# Fitting a minibinder to a Streptomyces zinc finger protein

A methionine on a loop near the start of the target chain offers a long, flexible, nonpolar side chain for a binder to gather around. It belongs to a DNA-binding phage zinc finger domain-containing protein from Streptomyces.

The target sequence, possibly one domain of that protein: MSKPRSAPMPAALRAGRPAPHPARTVRCPHCTAAIGVACTTISGRHRKLHPCPARETLWVLTTACCTTCQVEPGIACHDNGRRREDVHPARYTEAQEMAA

The starting minibinder, 91 residues long: SDFEDFLKKYDAADAKEQKKLARAYLKKLEKMDNMDEYDFVPAAAAIWVLNEGKVDKVIKAVTKLIKKKVDDPKDAKEIARDITDILRAAQ

In silico complex, binder last:
């Protein structure tokens, strides 16, 4: 009858230790983690799985063109000439595809 | 690794044995010193098994463990957010 299985374990949990995030190719402007080194918590005592948002933004900015505002790597995204602090979603996607 | 060994046994077990394995593995993890965010992913996996994949219950239990193991409350909040994001994205 019911030979119940636990709900399937999500792949993200099964993976355990993930591959290093490609944003590690830049120094973190937030937690100051060096190239190749994982970001840390605010105190610096715990390594994090996911890089600080600022590190991701810097990585995307330096790696990818933006197809939305058509800027080259190293140039900030803009909306109608106004500089953005973050990047357009499409630019983030482009950077992820280049890293794959 | 201990987590790979757990997964191997888990995959071969029925649901009752899976919970027994998860309880034993989680008890081992709870004895660790200086847990990094990496260590809370296997803990979340064990807790997920014990709570039958009920994500809100898993989030609450993992957050409680993080707050117990991580002394700095700002660090604990940051780690809990990251683990919560993983769990919610998995739904």

At the outset, binder Leu7, Tyr10, Ala45 and Trp48 surround that methionine, target Met9, while binder Glu37 and helix 5 meet the target loop from Thr41 to Leu49. All structures and outcomes here are computed, not measured. Each trial mutates the binder and is compared with the baseline, the best design so far.

## Helices 1, 3 and 5 and nearby loops

Trial 1. What happens with valine in place of Asp11, lysine in place of Ala44 and glutamine in place of Asp82?

Result: Predicted affinity is lower, and no reliable pose emerges. Valine cannot keep Asp11's salt bridge to target Arg14. All three mutations also make the binder more positive, which probably suits this basic site poorly.

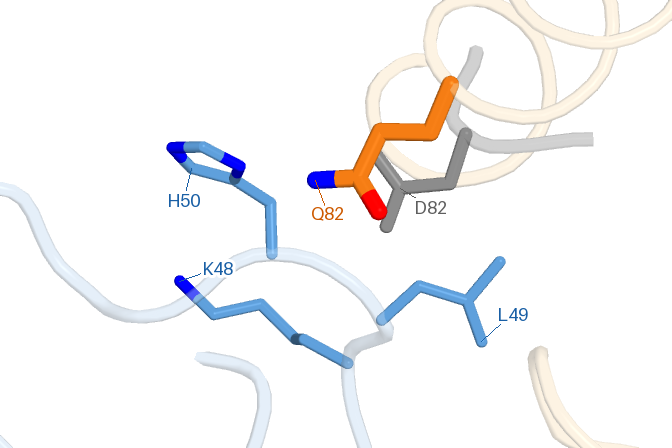
Glutamine in place of Asp82 near target Lys48, Leu49 and His50, with the old side chain gray, the new one orange and target residues blue. In every panel, a dashed line is a polar contact in that particular model; the text follows the consensus of the predictions, so the two can differ.

Trial 2. How about methionine in place of Phe3, lysine in place of Asp36 and tyrosine in place of Ala45?

Result: The design ranks lower, its placement uncertain. In the baseline, Phe3 lies against target Arg14 and Gly16, Asp36 hydrogen-bonds to the backbone of target Arg47, and Ala45 touches target Met9. Lost aromatic packing, charge repulsion or crowding could each contribute.

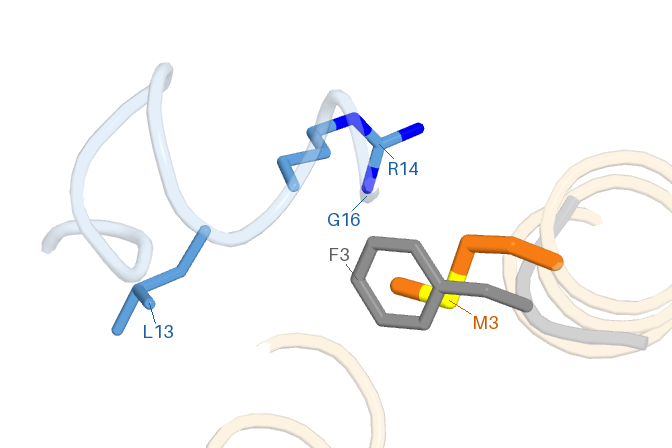
Methionine in place of Phe3, beside target Leu13, Arg14 and Gly16.

Trial 3. What if helix 5 carries glutamine in place of Glu78 and tyrosine in place of Ile79?

Result: The pair is predicted to weaken binding and yields no trustworthy structure. Glutamine lacks the charge for Glu78's salt bridge to target Lys48, and tyrosine may be too bulky where Ile79 meets target Thr41 and His46.

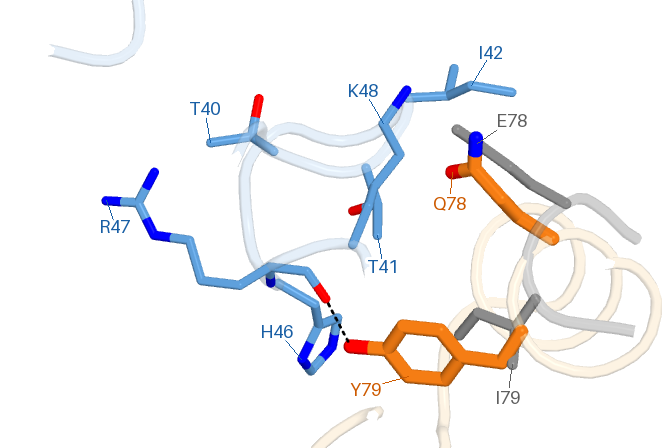
Glutamine in place of Glu78 and tyrosine in place of Ile79, near target Thr41, His46 and Lys48.

Trial 4. What follows from glutamine in place of Leu7 and valine in place of Ile86?

Result: Predicted affinity is about the same. Gln7 gives up leucine's contact with target Met9 but stays against target Arg14 and hydrogen-bonds to its backbone, perhaps an even trade. Position 86 only grazes the target either way. Elsewhere, binder Asp36 and Asp39 gain salt bridges to target Arg17.

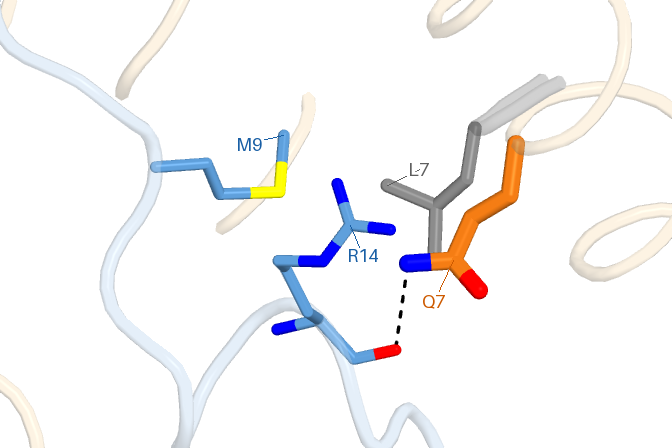
Glutamine in place of Leu7, with target Met9 and Arg14.

Trial 5. How does the binder fare with phenylalanine in place of Tyr38, glutamine in place of Glu52 and serine in place of Asp75?

Result: It ranks about level with the baseline. Phe38 keeps tyrosine's contact with target Leu49 and reaches others, including target Arg17 and Arg24. The small Ser75 still hydrogen-bonds to target Thr41 and Ser43 but loses target Ile42 and His46. Position 52 remains peripheral, and gains may offset losses.

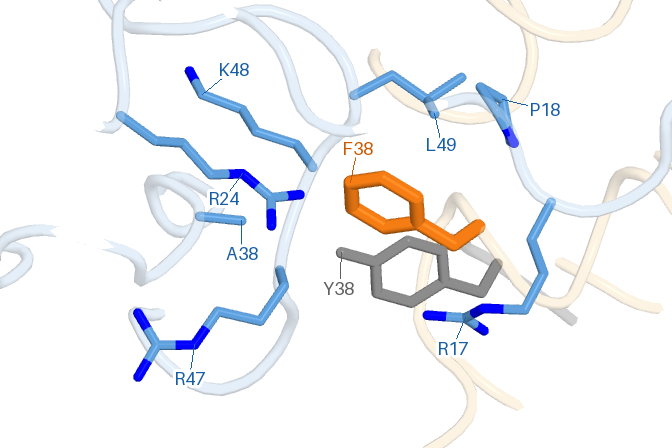
Phenylalanine in place of Tyr38, among target Arg17, Arg24, Arg47 and Leu49.

Trial 6. And with isoleucine in place of Ala44 and glutamate in place of Asp75?

Result: Binding is predicted to weaken, with no dependable pose. Glutamate keeps the charge but may be too long for Asp75's hydrogen bonds to target Thr41, Ile42 and Ser43. Alternatively, isoleucine may crowd the spot where Ala44 brushes target Leu13.

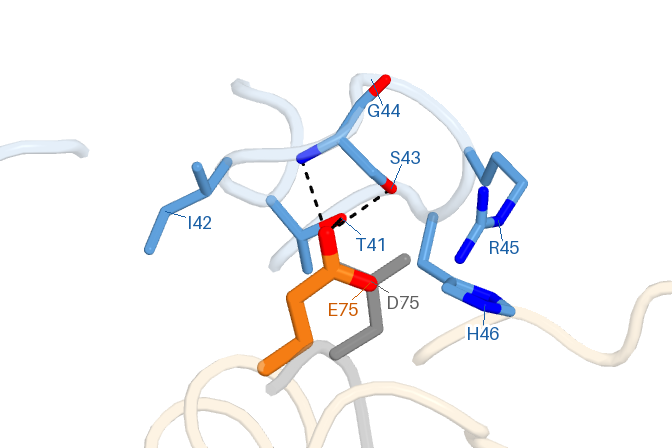
Glutamate in place of Asp75, at the target loop from Thr41 to His46.

Trial 7. What should we expect from arginine in place of Glu37, histidine in place of Glu52 and asparagine in place of Asp75?

Result: The variant ranks lower and cannot be placed with confidence. Glu37 hydrogen-bonds to the backbone of target Arg47 and Leu49, alongside target Lys48, so arginine would bring like charges together. Losing the other two acids may also matter.

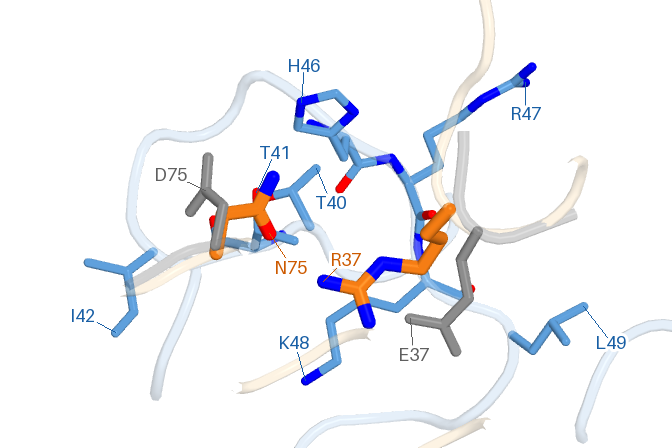
Asparagine in place of Asp75 and arginine in place of Glu37, laid onto the earlier design's pose near target Thr41 and His46 to Leu49.

Trial 8. What comes of methionine in place of Phe6, glutamate in place of Ala44 and arginine in place of Ala45?

Result: Predicted affinity falls, and the pose is unresolved. Phe6 only skims target Met9, while the two helix 3 alanines face target Leu13 and Met9. Larger, charged groups are probably costly to bury against that nonpolar patch.

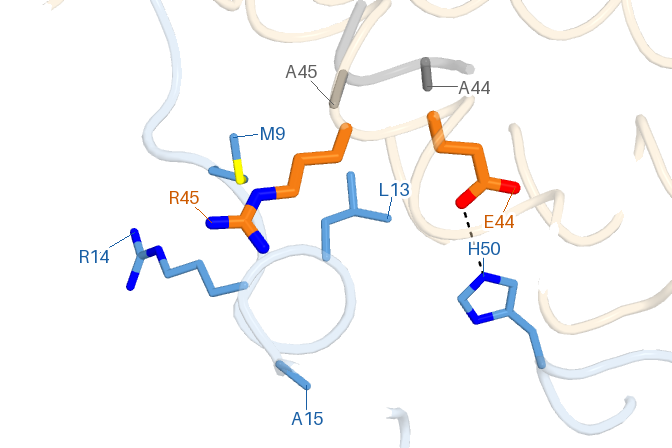
Arginine in place of Ala45 and glutamate in place of Ala44, near target Met9, Leu13 and Arg14.

Trial 9. What about glutamate in place of Val41 and methionine in place of Trp48, both in helix 3?

Result: This design ranks lower, with no convincing complex. Val41 touches target Leu13, Gly16 and Leu49, and Trp48 covers target Met9, Pro10 and Leu13. Burying a charge and removing a broad ring are both plausible causes.

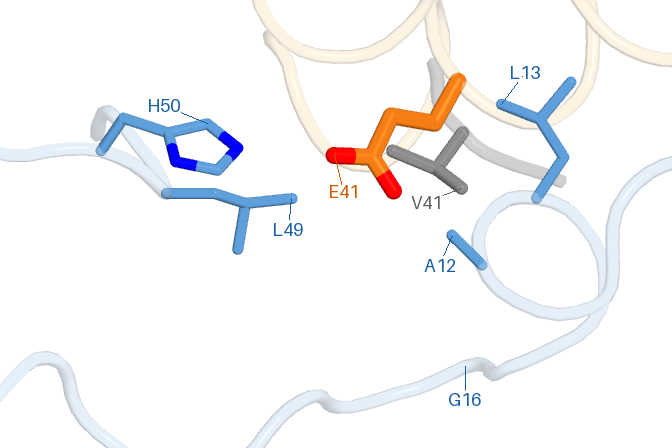
Glutamate in place of Val41, among target Leu13, Gly16 and Leu49.

Trial 10. Where do leucine in place of Tyr10, methionine in place of Asp11 and lysine in place of Glu37 take us?

Result: They are predicted to weaken binding, and the new contacts are uncertain. The ring against target Met9 and the acid paired with target Arg14 both go, while the added lysine may repel target Lys48.

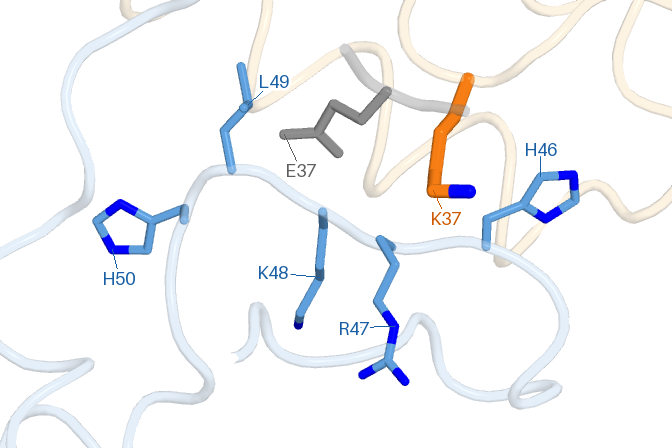
Lysine in place of Glu37, alongside target His46 to His50.

## The rim and the scaffold behind it

Trial 11. What changes with glutamate in place of Asp82 and leucine in place of Ala90?

Result: The ranking is essentially unchanged. Both helix 5 side chains reach farther: Glu82 hydrogen-bonds to the backbone of target Leu49 and His50, and Leu90 touches target Leu13 as well as Pro10. Binder Val41 and Glu78 lose contacts, however, possibly cancelling the benefit.

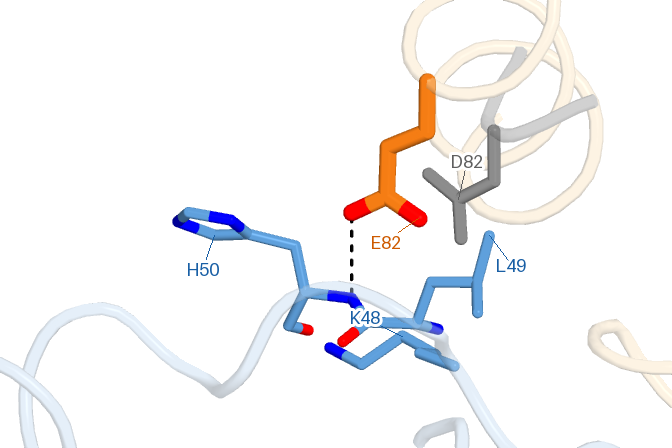
Glutamate in place of Asp82, with target Lys48, Leu49 and His50.

Trial 12. What is the effect of serine in place of Asp14 and alanine in place of Asn51?

Result: Predicted affinity holds about steady. Neither loop position 14 nor helix 3 position 51 has a lasting target contact, before or after. Binder Asp36 and Asp39 again pair with target Arg17, while binder Asp75 and Glu78 lose some packing.

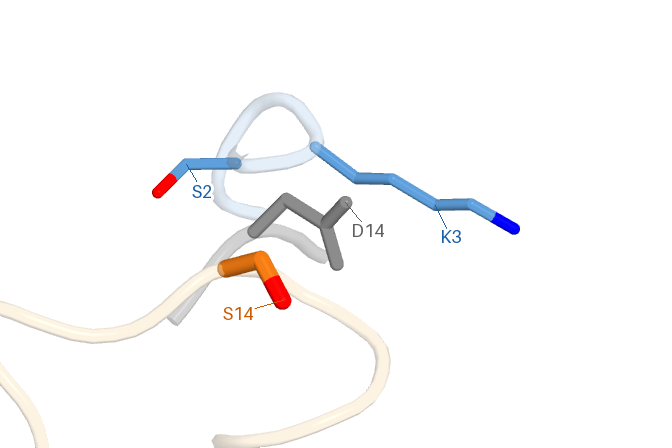
Serine in place of Asp14, near target Ser2 and Lys3.

Trial 13. What if helix 4 has isoleucine in place of both Val55 and Val62?

Result: The design ranks about the same, so the starting sequence remains the baseline. Both mutations are conservative, and neither position engages the target with either side chain.

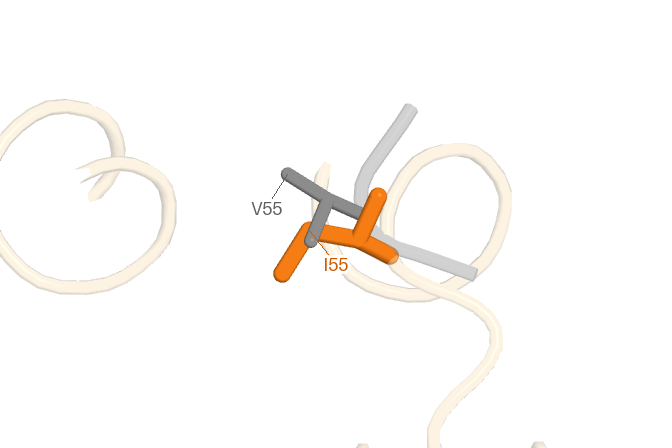
Isoleucine in place of Val55, with no target residue close enough to draw.

## The ends of helix 3 and the face of helix 5

Trial 14. How about leucine in place of Asn34 and isoleucine in place of Tyr38?

Result: The pair is predicted to strengthen binding, and both mutations enter the baseline. Ile38 retains the contact with target Leu49 and adds target Arg17 and Pro18, suggesting that a branched nonpolar side chain fits well here. Loop position 34 stays off the target, although its contribution cannot be separated.

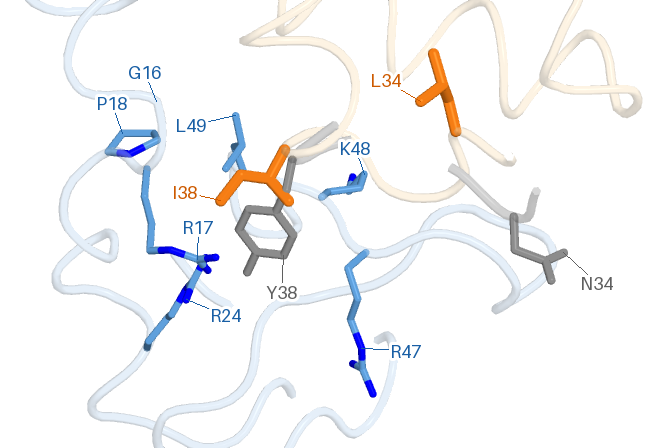
Isoleucine in place of Tyr38 and leucine in place of Asn34, with target Arg17, Pro18 and Leu49.

Trial 15. What happens with glutamate in place of Pro42, isoleucine in place of Val62 and lysine in place of Arg88?

Result: Predicted affinity is far higher, and all three are carried forward. Pro42 has no steady partner, whereas Glu42 forms a salt bridge to target Arg17, joined by binder Asp39. Removing proline may also steady helix 3. Positions 62 and 88 remain out of contact, so Glu42 is the likeliest cause, though it is not tested alone.

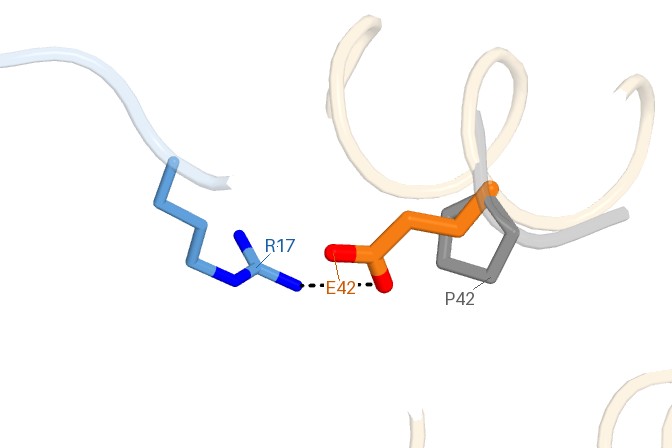
Glutamate in place of Pro42, beside target Arg17.

Trial 16. What follows from proline in place of Gly53, aspartate in place of Glu78 and glutamate in place of Ala90?

Result: The variant ranks far lower than the new baseline. The shorter Asp78 keeps the salt bridge to target Lys48 but loses target Thr41 and Ile42. Glu90 sets a charge against target Pro10, and loop position 53 loses its faint touch on target Ala7. Both bridges to target Arg17 also vanish, which the local changes do not readily explain.

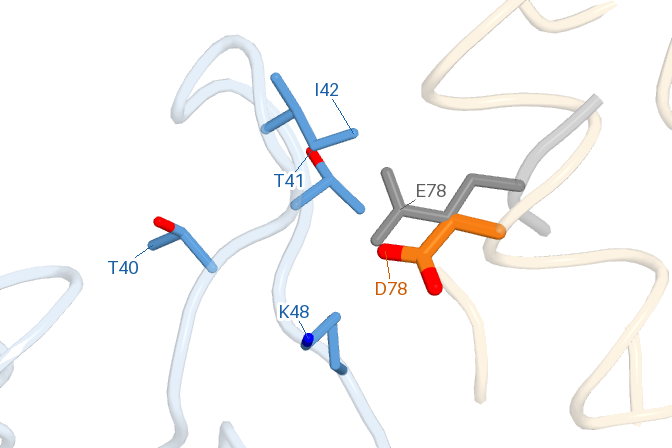
Aspartate in place of Glu78, near target Thr41, Ile42 and Lys48.

Trial 17. How does the binder fare with lysine in place of Glu37 and phenylalanine in place of Leu87?

Result: Binding is predicted to be much weaker, and the baseline stands. Lys37 still lies along target Arg47 to Leu49, but the hydrogen bonds from binder residues 35 to 37 to the target backbone disappear. Phe87 touches target Leu13 as leucine does, so suspicion falls mainly on the charge reversal.

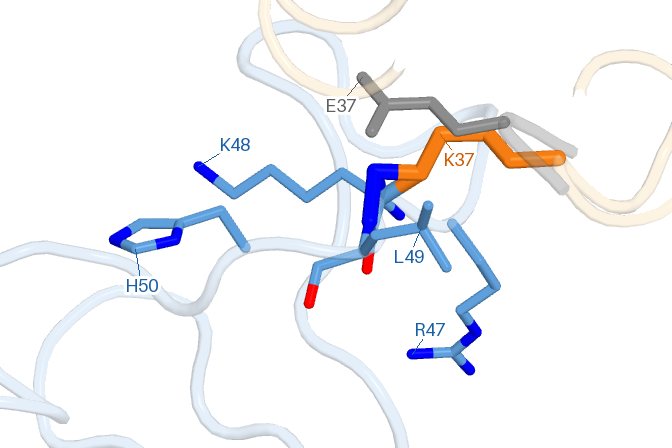
Lysine in place of Glu37, with target Arg47, Lys48 and Leu49.

## The interface as a whole

The best design comes from trial 15 and ranks far higher than the start. It carries Leu34, Ile38, Glu42, Ile62 and Lys88, and its complex is predicted with confidence.

Its sequence: SDFEDFLKKYDAADAKEQKKLARAYLKKLEKMDLMDEIDFVEAAAAIWVLNEGKVDKVIKAITKLIKKKVDDPKDAKEIARDITDILKAAQ

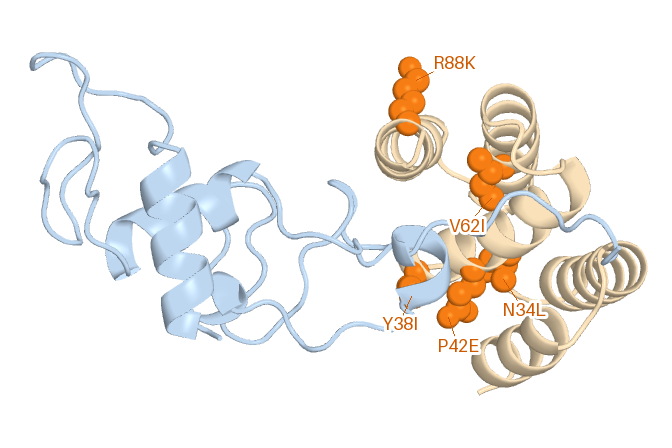
The final complex, with the target pale blue, the binder pale orange and side chains that differ from the start as orange spheres.

What, then, does this target want? The predictions favor nonpolar cover for target Met9, Pro10 and Leu13, supplied by the binder's aromatic Tyr10 and Trp48, aliphatic Val41 and Leu87, and small Ala45. Binder Ile38 extends that cover to target Leu49 and Arg17.

Around it, they favor well-placed binder acids: Asp11 for target Arg14, Asp39 and Glu42 for target Arg17, and Glu78 and Asp82 for target Lys48. Binder residues 35 to 37 hold the target loop's backbone, helped by a short hydrogen-bonding side chain at position 75. Extra contacts alone, even to target Arg17, do not always raise the rank.

Because the mutations come in groups, the cautions are inferences. The predictions argue against positive charge at binder position 37, bulk or charge at 44 and 45, an acid at 41, and shortening or neutralizing Glu78.